# A nanobody against a DUF11 domain-containing protein

Target sequence: MAATLEFRLTGGATNSDPNASLGGVMSSTEVSDTPMNNLFDNVSPAEAEAGDVEYRAIDIYNSGDAYATEVAVYMSIETSSPDTQIDLGYDSVGAHASDWNGPSITDEGDTPTDSGGGNISFGHYTSSNKLTLPGITPGEAVRVWLKRIVSAGAGNTSSDQGTLTVEYA

Starting nanobody, numbered sequentially along the chain: QVQLQESGGGLVQAGGSLRLSCKASGIGLIFAQMTWYRQAPGKERELVALIYLDGRTYTVDSVKGRFTISRDNVQNTVYLEMNNLKPEDTAVYYCNAFLVTTPEWYWGQGTQVTVSS

Predicted structure:
Amino acid sequence: MAATLEFRLTGGATNSDPNASLGGVMSSTEVSDTPMNNLFDNVSPAEAEAGDVEYRAIDIYNSGDAYATEVAVYMSIETSSPDTQIDLGYDSVGAHASDWNGPSITDEGDTPTDSGGGNISFGHYTSSNKLTLPGITPGEAVRVWLKRIVSAGAGNTSSDQGTLTVEYA
Amino acid sequence: QVQLQESGGGLVQAGGSLRLSCKASGIGLIFAQMTWYRQAPGKERELVALIYLDGRTYTVDSVKGRFTISRDNVQNTVYLEMNNLKPEDTAVYYCNAFLVTTPEWYWGQGTQVTVSS
Repeated sequence: MAATLEFRLTGGATNSDPNASLGGVMSSTEVSDTPMNNLFDNVSPAEAEAGDVEYRAIDIYNSGDAYATEVAVYMSIETSSPDTQIDLGYDSVGAHASDWNGPSITDEGDTPTDSGGGNISFGHYTSSNKLTLPGITPGEAVRVWLKRIVSAGAGNTSSDQGTLTVEYA
Repeated sequence: QVQLQESGGGLVQAGGSLRLSCKASGIGLIFAQMTWYRQAPGKERELVALIYLDGRTYTVDSVKGRFTISRDNVQNTVYLEMNNLKPEDTAVYYCNAFLVTTPEWYWGQGTQVTVSS
């Protein structure tokens, strides 16, 4: 028996478009593990000049047959540009069923709401300061929101790549 | 300050029943995923049962049908009803909380359950 945590898109059970991974129901589509460039578009020259904030939602899904404990998620490799940062937050519902229809956003720049009320609380998490998550039983998931922040006046950056890592026992 | 206090353990004969309680202070249970773990001597701590914020429960196969987790949000207490106890259920039972607002994990001190054959 072993827990196995994998990243899943959101945006509906059959969604395969990372640009539509904006909450709602967990998809059957697994996100490629590293780097996390599949979730966000490249930063355009206009976005780099003006600044930008974009959001994505993924699920950390237990596809294994054992309970995952001591779960934590963080940026293990930062974005390549110093002007780009990815912050993380999670939905306070905790672990949820695979068919849970959670809050969603229509536009990637809309601030996501938390199912418990208010907005998702974001922070910057690293290998030395990880986001602690609830335990995840087989067939359930935790909803993680990613917030990509591009500082105004940023240089032209071809990628907002970073690596997201989930640790568990 | 968050504290979890387990009670209700003790010595019981095989086939008997016990009810464990976990009294929480410093948190409201509506903000916590609550879990019972157990650890037998020389073994790793293992999941027994959990209750989600929305009241859904999960119980491991080895105790399914015999153990039931529940909670009382007014008393701020989580229970583990243990029926048809077997010697292999002998362990220290721990209450555990994940508080979704912090977020942090909290542990109780444990309560001993001993099932004699």

All structures and binding outcomes here are computed predictions, not measurements.

## The CDRs along the target's P134–P138 stretch

Round 1 makes L29S and A32S in the nanobody's CDR1, and together they are predicted to raise binding greatly. Position 29 has no persistent contact before or after, while S32, unlike the alanine, grazes target S92 and P134. Binder Q33 gains a hydrogen bond to target Y67, though binder Y52 lets go of target E140 and binder W105 of target G135. The serines may let the loop settle differently, but neither can be credited alone. Both carry forward in the new incumbent.

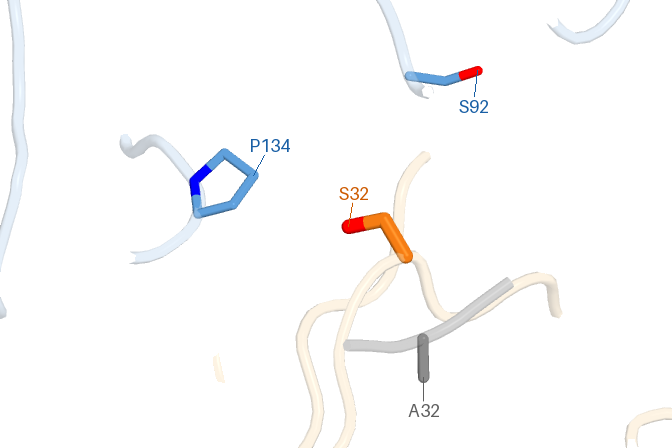
A32S beside target S92 and P134, with the old side chain gray, the new one orange and target residues blue. Only one of the repeated predictions is pictured each time, with dashes for its possible hydrogen bonds; a bond that most other predictions lack is treated as absent in the text.

In round 2, Y58H in CDR2 and F98Y in CDR3 may render the binder less potent than the incumbent, according to the prediction. The smaller H58 keeps target T137 but loses P138. Y98 keeps the phenylalanine's contacts with target Y90, T132, L133 and P134, and adds a hydrogen bond to the T132 backbone. Lost packing or an awkwardly buried hydroxyl could be the cost, and both edits are dropped.

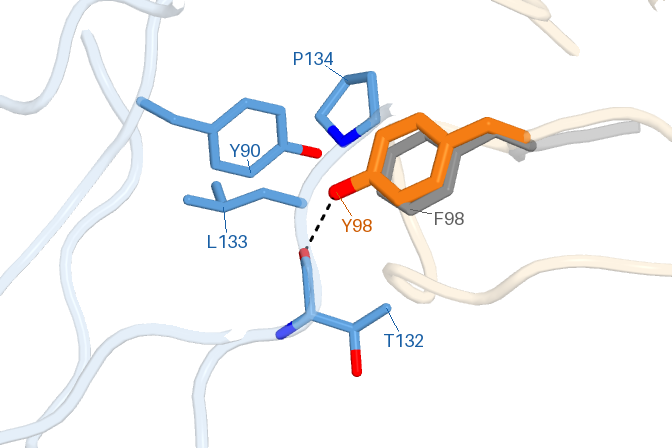
F98Y with target Y90, T132, L133 and P134.

Round 3 tries D54N in CDR2, and the predicted binding outlook is negative. Aspartate and asparagine both just brush target V93, so the contacts don't explain it. The two are nearly the same shape, which points tentatively to the lost charge. D54 stays.

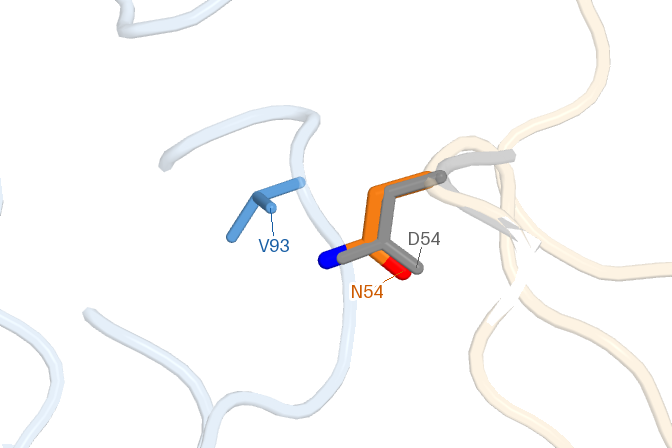
D54N next to target V93.

## The surface around target Y90, P134 and G135

In round 4, W105V in CDR3 is predicted to lower binding sharply, leaving no reliable placement for the binder. The incumbent's tryptophan lies against target P134. Proline rings sit well on aromatic faces, and a short, branched valine probably cannot replace that surface. W105 stays.

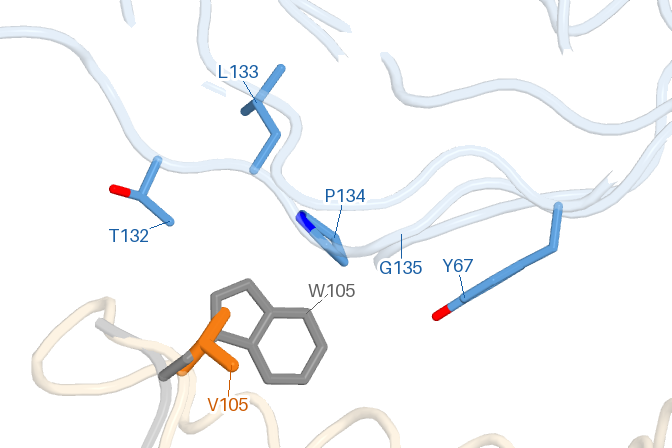
W105V in the region of target Y67, T132, L133, P134 and G135.

Round 5 combines S32A and F98V, which are expected to render the binder far less potent. Again the complex has no dependable arrangement. Valine would struggle to span target Y90, T132, L133 and P134 as F98 does, but the light contacts of binder S32 are at stake too, so the blame cannot be divided. Neither edit is kept.

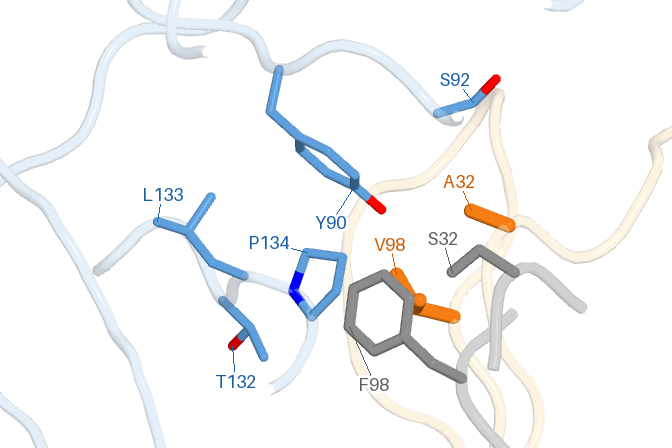
F98V and S32A with target Y90, S92, T132, L133 and P134.

For round 6, P103M in CDR3, the computed outlook is unfavorable. The proline rests against target Y90, and methionine keeps that contact while also reaching target L131. I suspect the proline's hold on the loop backbone is worth more than the extra reach. P103 remains.

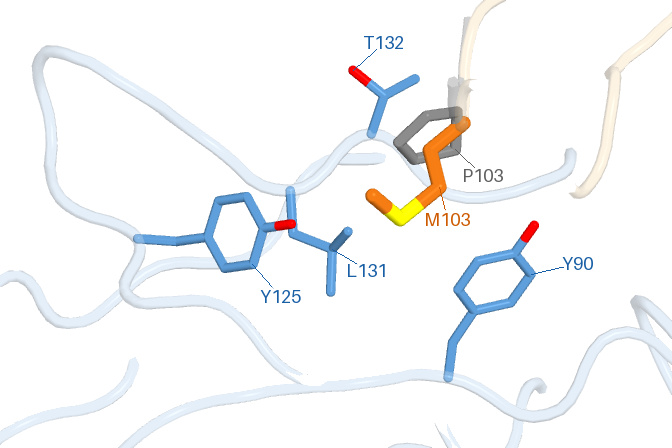
P103M near target Y90, Y125, L131 and T132.

Round 7 pairs Q33E in CDR1 with E104R in CDR3, and here predicted binding falls. Like the glutamine, E33 hydrogen-bonds to target Y67 and the G135 backbone, and it also presses against G135. Position 104 makes no lasting contact either way. Partly burying a charge at 33 could be costly, but the contacts give no clear reason, and the incumbent stands.

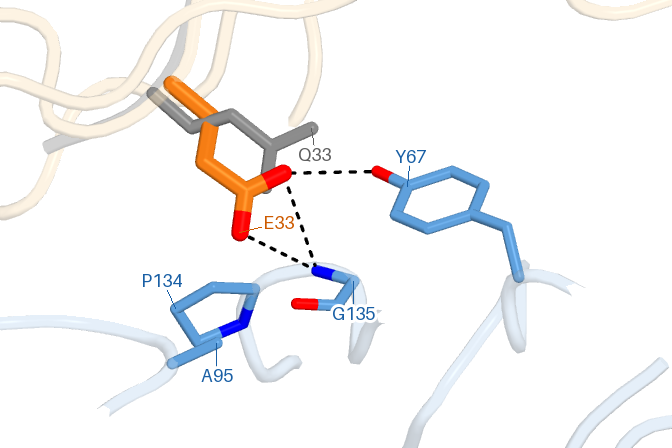
Q33E with target Y67, A95, P134 and G135.

## CDR2 and the area around target E140

In round 8, Y52R is predicted to render the binder more potent. The tyrosine leans on target A95 and hydrogen-bonds to T137. Arginine trades these for a hydrogen bond to the target's G135 backbone and a salt bridge with E140, which binder R56 also engages. A long, positive hydrogen-bond donor seems well suited to a site offering both backbone and carboxylate. R52 joins the incumbent.

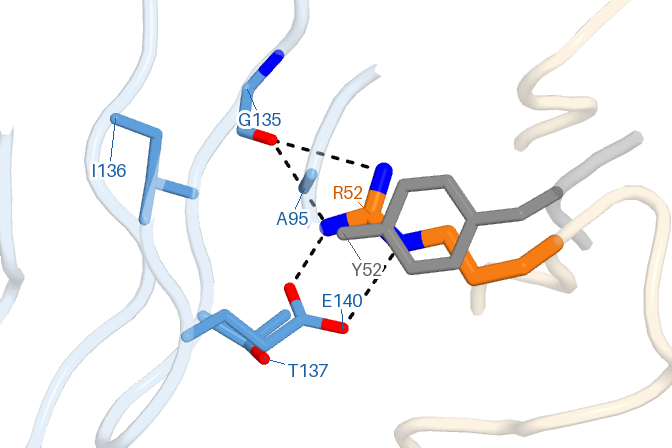
Y52R with target A95, G135, I136, T137 and E140.

Round 9 applies D54N to this new incumbent, and the modelled outlook is negative. Neither residue holds a contact with the target, but binder R56 loses its packing against target H96. The aspartate may help position that nearby arginine, although round 3 showed a penalty without this change. D54 is retained.

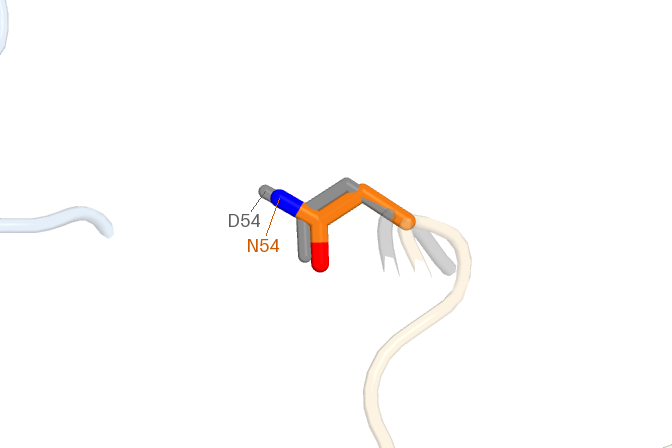
D54N, with no target residue close enough to be drawn.

Round 10 combines D54N with T101K in CDR3, and the pair lowers predicted binding. Neither position engages the target consistently, before or after, and binder R56 again slips off target H96. Since D54N is unfavorable by itself, this says little about the lysine. Both are discarded.

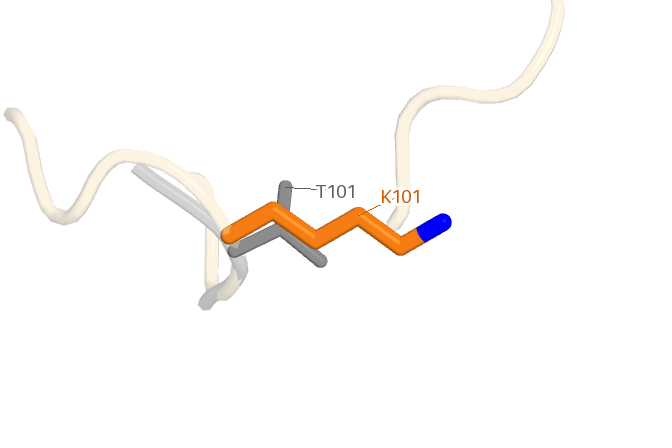
T101K, with no target residue near enough to appear.

## CDR3 beside target Y90 and S92

In round 11, V100R is expected to make the binder more potent than the incumbent. Both residues hydrogen-bond to target Y90 through their backbone and sit against target S92, while binder P103 now also reaches target L131. No new salt bridge appears. The gain may come from a slightly reseated loop, or from longer-range attraction to this acidic target. R100 carries forward.

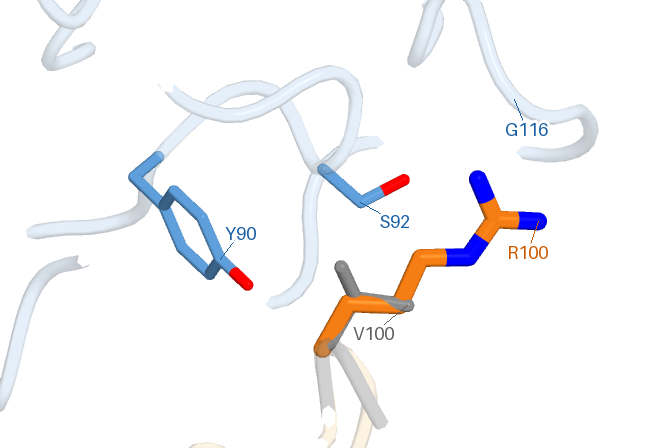
V100R near target Y90, S92 and G116.

Round 12 tests R100M, for which the predicted outlook is negative. Methionine preserves the backbone hydrogen bond and touches more of the target, covering Y90, S92, G94 and P134, yet binder P103 loses target L131. With both valine and methionine behind arginine, a charged or polar tip seems to matter more here than hydrophobic coverage. R100 stays.

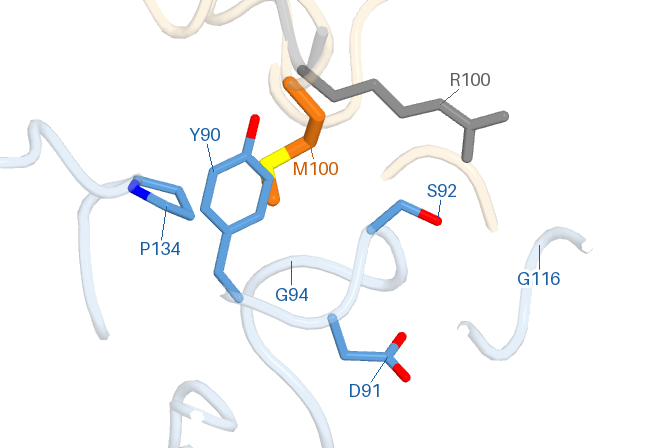
R100M with target Y90, D91, S92, G94, G116 and P134.

## Either side of the target's L131–P138 loop

Round 13 makes R52D and R56T in CDR2, and predicted binding drops steeply, with no trustworthy docking of the binder. In the incumbent, both arginines form salt bridges with target E140, while R52 bonds to the target backbone at G135 and R56 at A95. Aspartate would bring a like charge toward E140, and threonine is short and neutral. That is a plausible cause, though the edits' shares are unknown. The arginines stay.

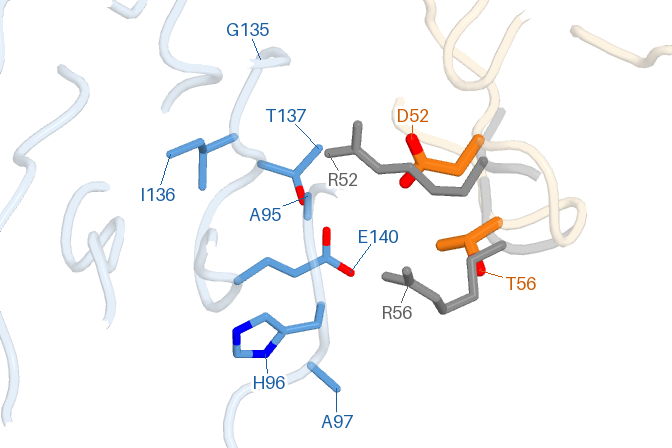
R52D and R56T with target A95, H96, A97, G135, I136, T137 and E140.

In round 14, F98P and P103S are predicted to leave the binder far less potent. P98 holds none of the phenylalanine's contacts, and S103 swaps packing against target Y90 and L131 for a hydrogen bond to Y90. Further away, binder Q33 loses its hydrogen bonds and binder L50 leaves target T137. Binder R56 and R100 pick up contacts, but apparently too little to compensate. Removing an aromatic ring while relocating a proline probably reshapes CDR3 and shifts the whole binder. Neither edit survives.

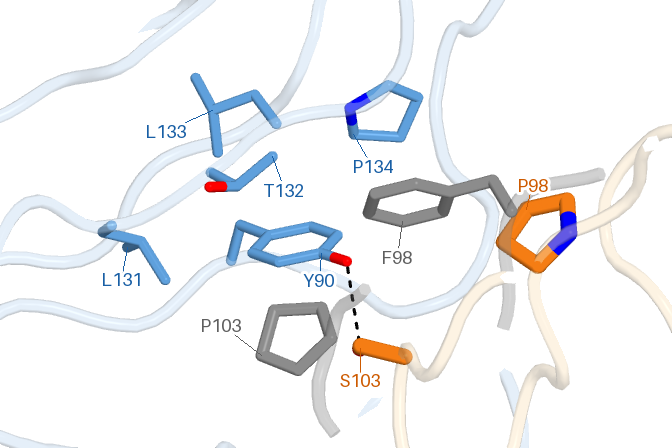
F98P and P103S with target Y90, L131, T132, L133 and P134.

Round 15 tries Y58R in CDR2, and the computed outlook is strongly negative. Tyrosine covers target T137 and P138, whereas arginine keeps only T137 and finds no salt bridge. Binder P103 also loses target L131. Histidine missed P138 too in round 2, which suggests that this spot favors a full-sized aromatic ring. Y58 stays.

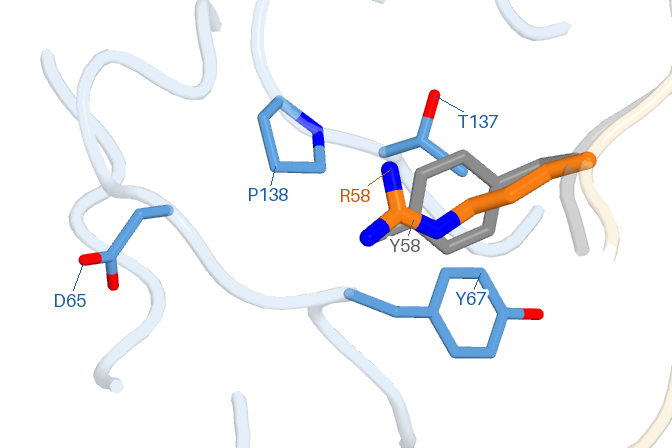
Y58R with target D65, Y67, T137 and P138.

## What this target wants from a binder

The best design is the incumbent from round 11, carrying L29S, A32S, Y52R and V100R. It has a confidently modelled interface and is predicted to bind far better than the starting nanobody.

Final sequence: QVQLQESGGGLVQAGGSLRLSCKASGIGSIFSQMTWYRQAPGKERELVALIRLDGRTYTVDSVKGRFTISRDNVQNTVYLEMNNLKPEDTAVYYCNAFLRTTPEWYWGQGTQVTVSS

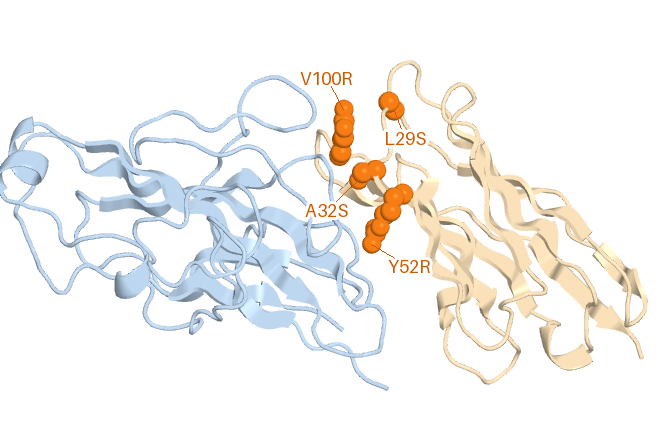
The whole final complex, with the target pale blue, the binder pale orange and side chains that differ from the start as orange spheres.

The predictions favor aromatic rings along the target's proline-bearing loop: binder F98 across Y90 and T132–P134, W105 against P134 with a hydrogen bond to the L133 backbone, and Y58 over T137 and P138. Near target E140 they favor arginines at binder 52 and 56, each combining a salt bridge with a bond to the target backbone. Around target Y67, binder Q33 supplies a neutral hydrogen-bonding group, while L47 and L50, never varied, provide hydrophobic cover.

Beside target Y90, the preference is for arginine at binder 100 and proline at 103. The serines at 29 and 32 are favored as a pair, and D54 is worth keeping although it has little or no direct contact.

The predictions argue against shrinking the aromatics, stripping positive charge from the E140 site, or adding arginine where a ring does the packing. Extra contacts alone are a poor guide, since methionine at binder 100 or 103 touches more of the target yet is predicted to bind less well.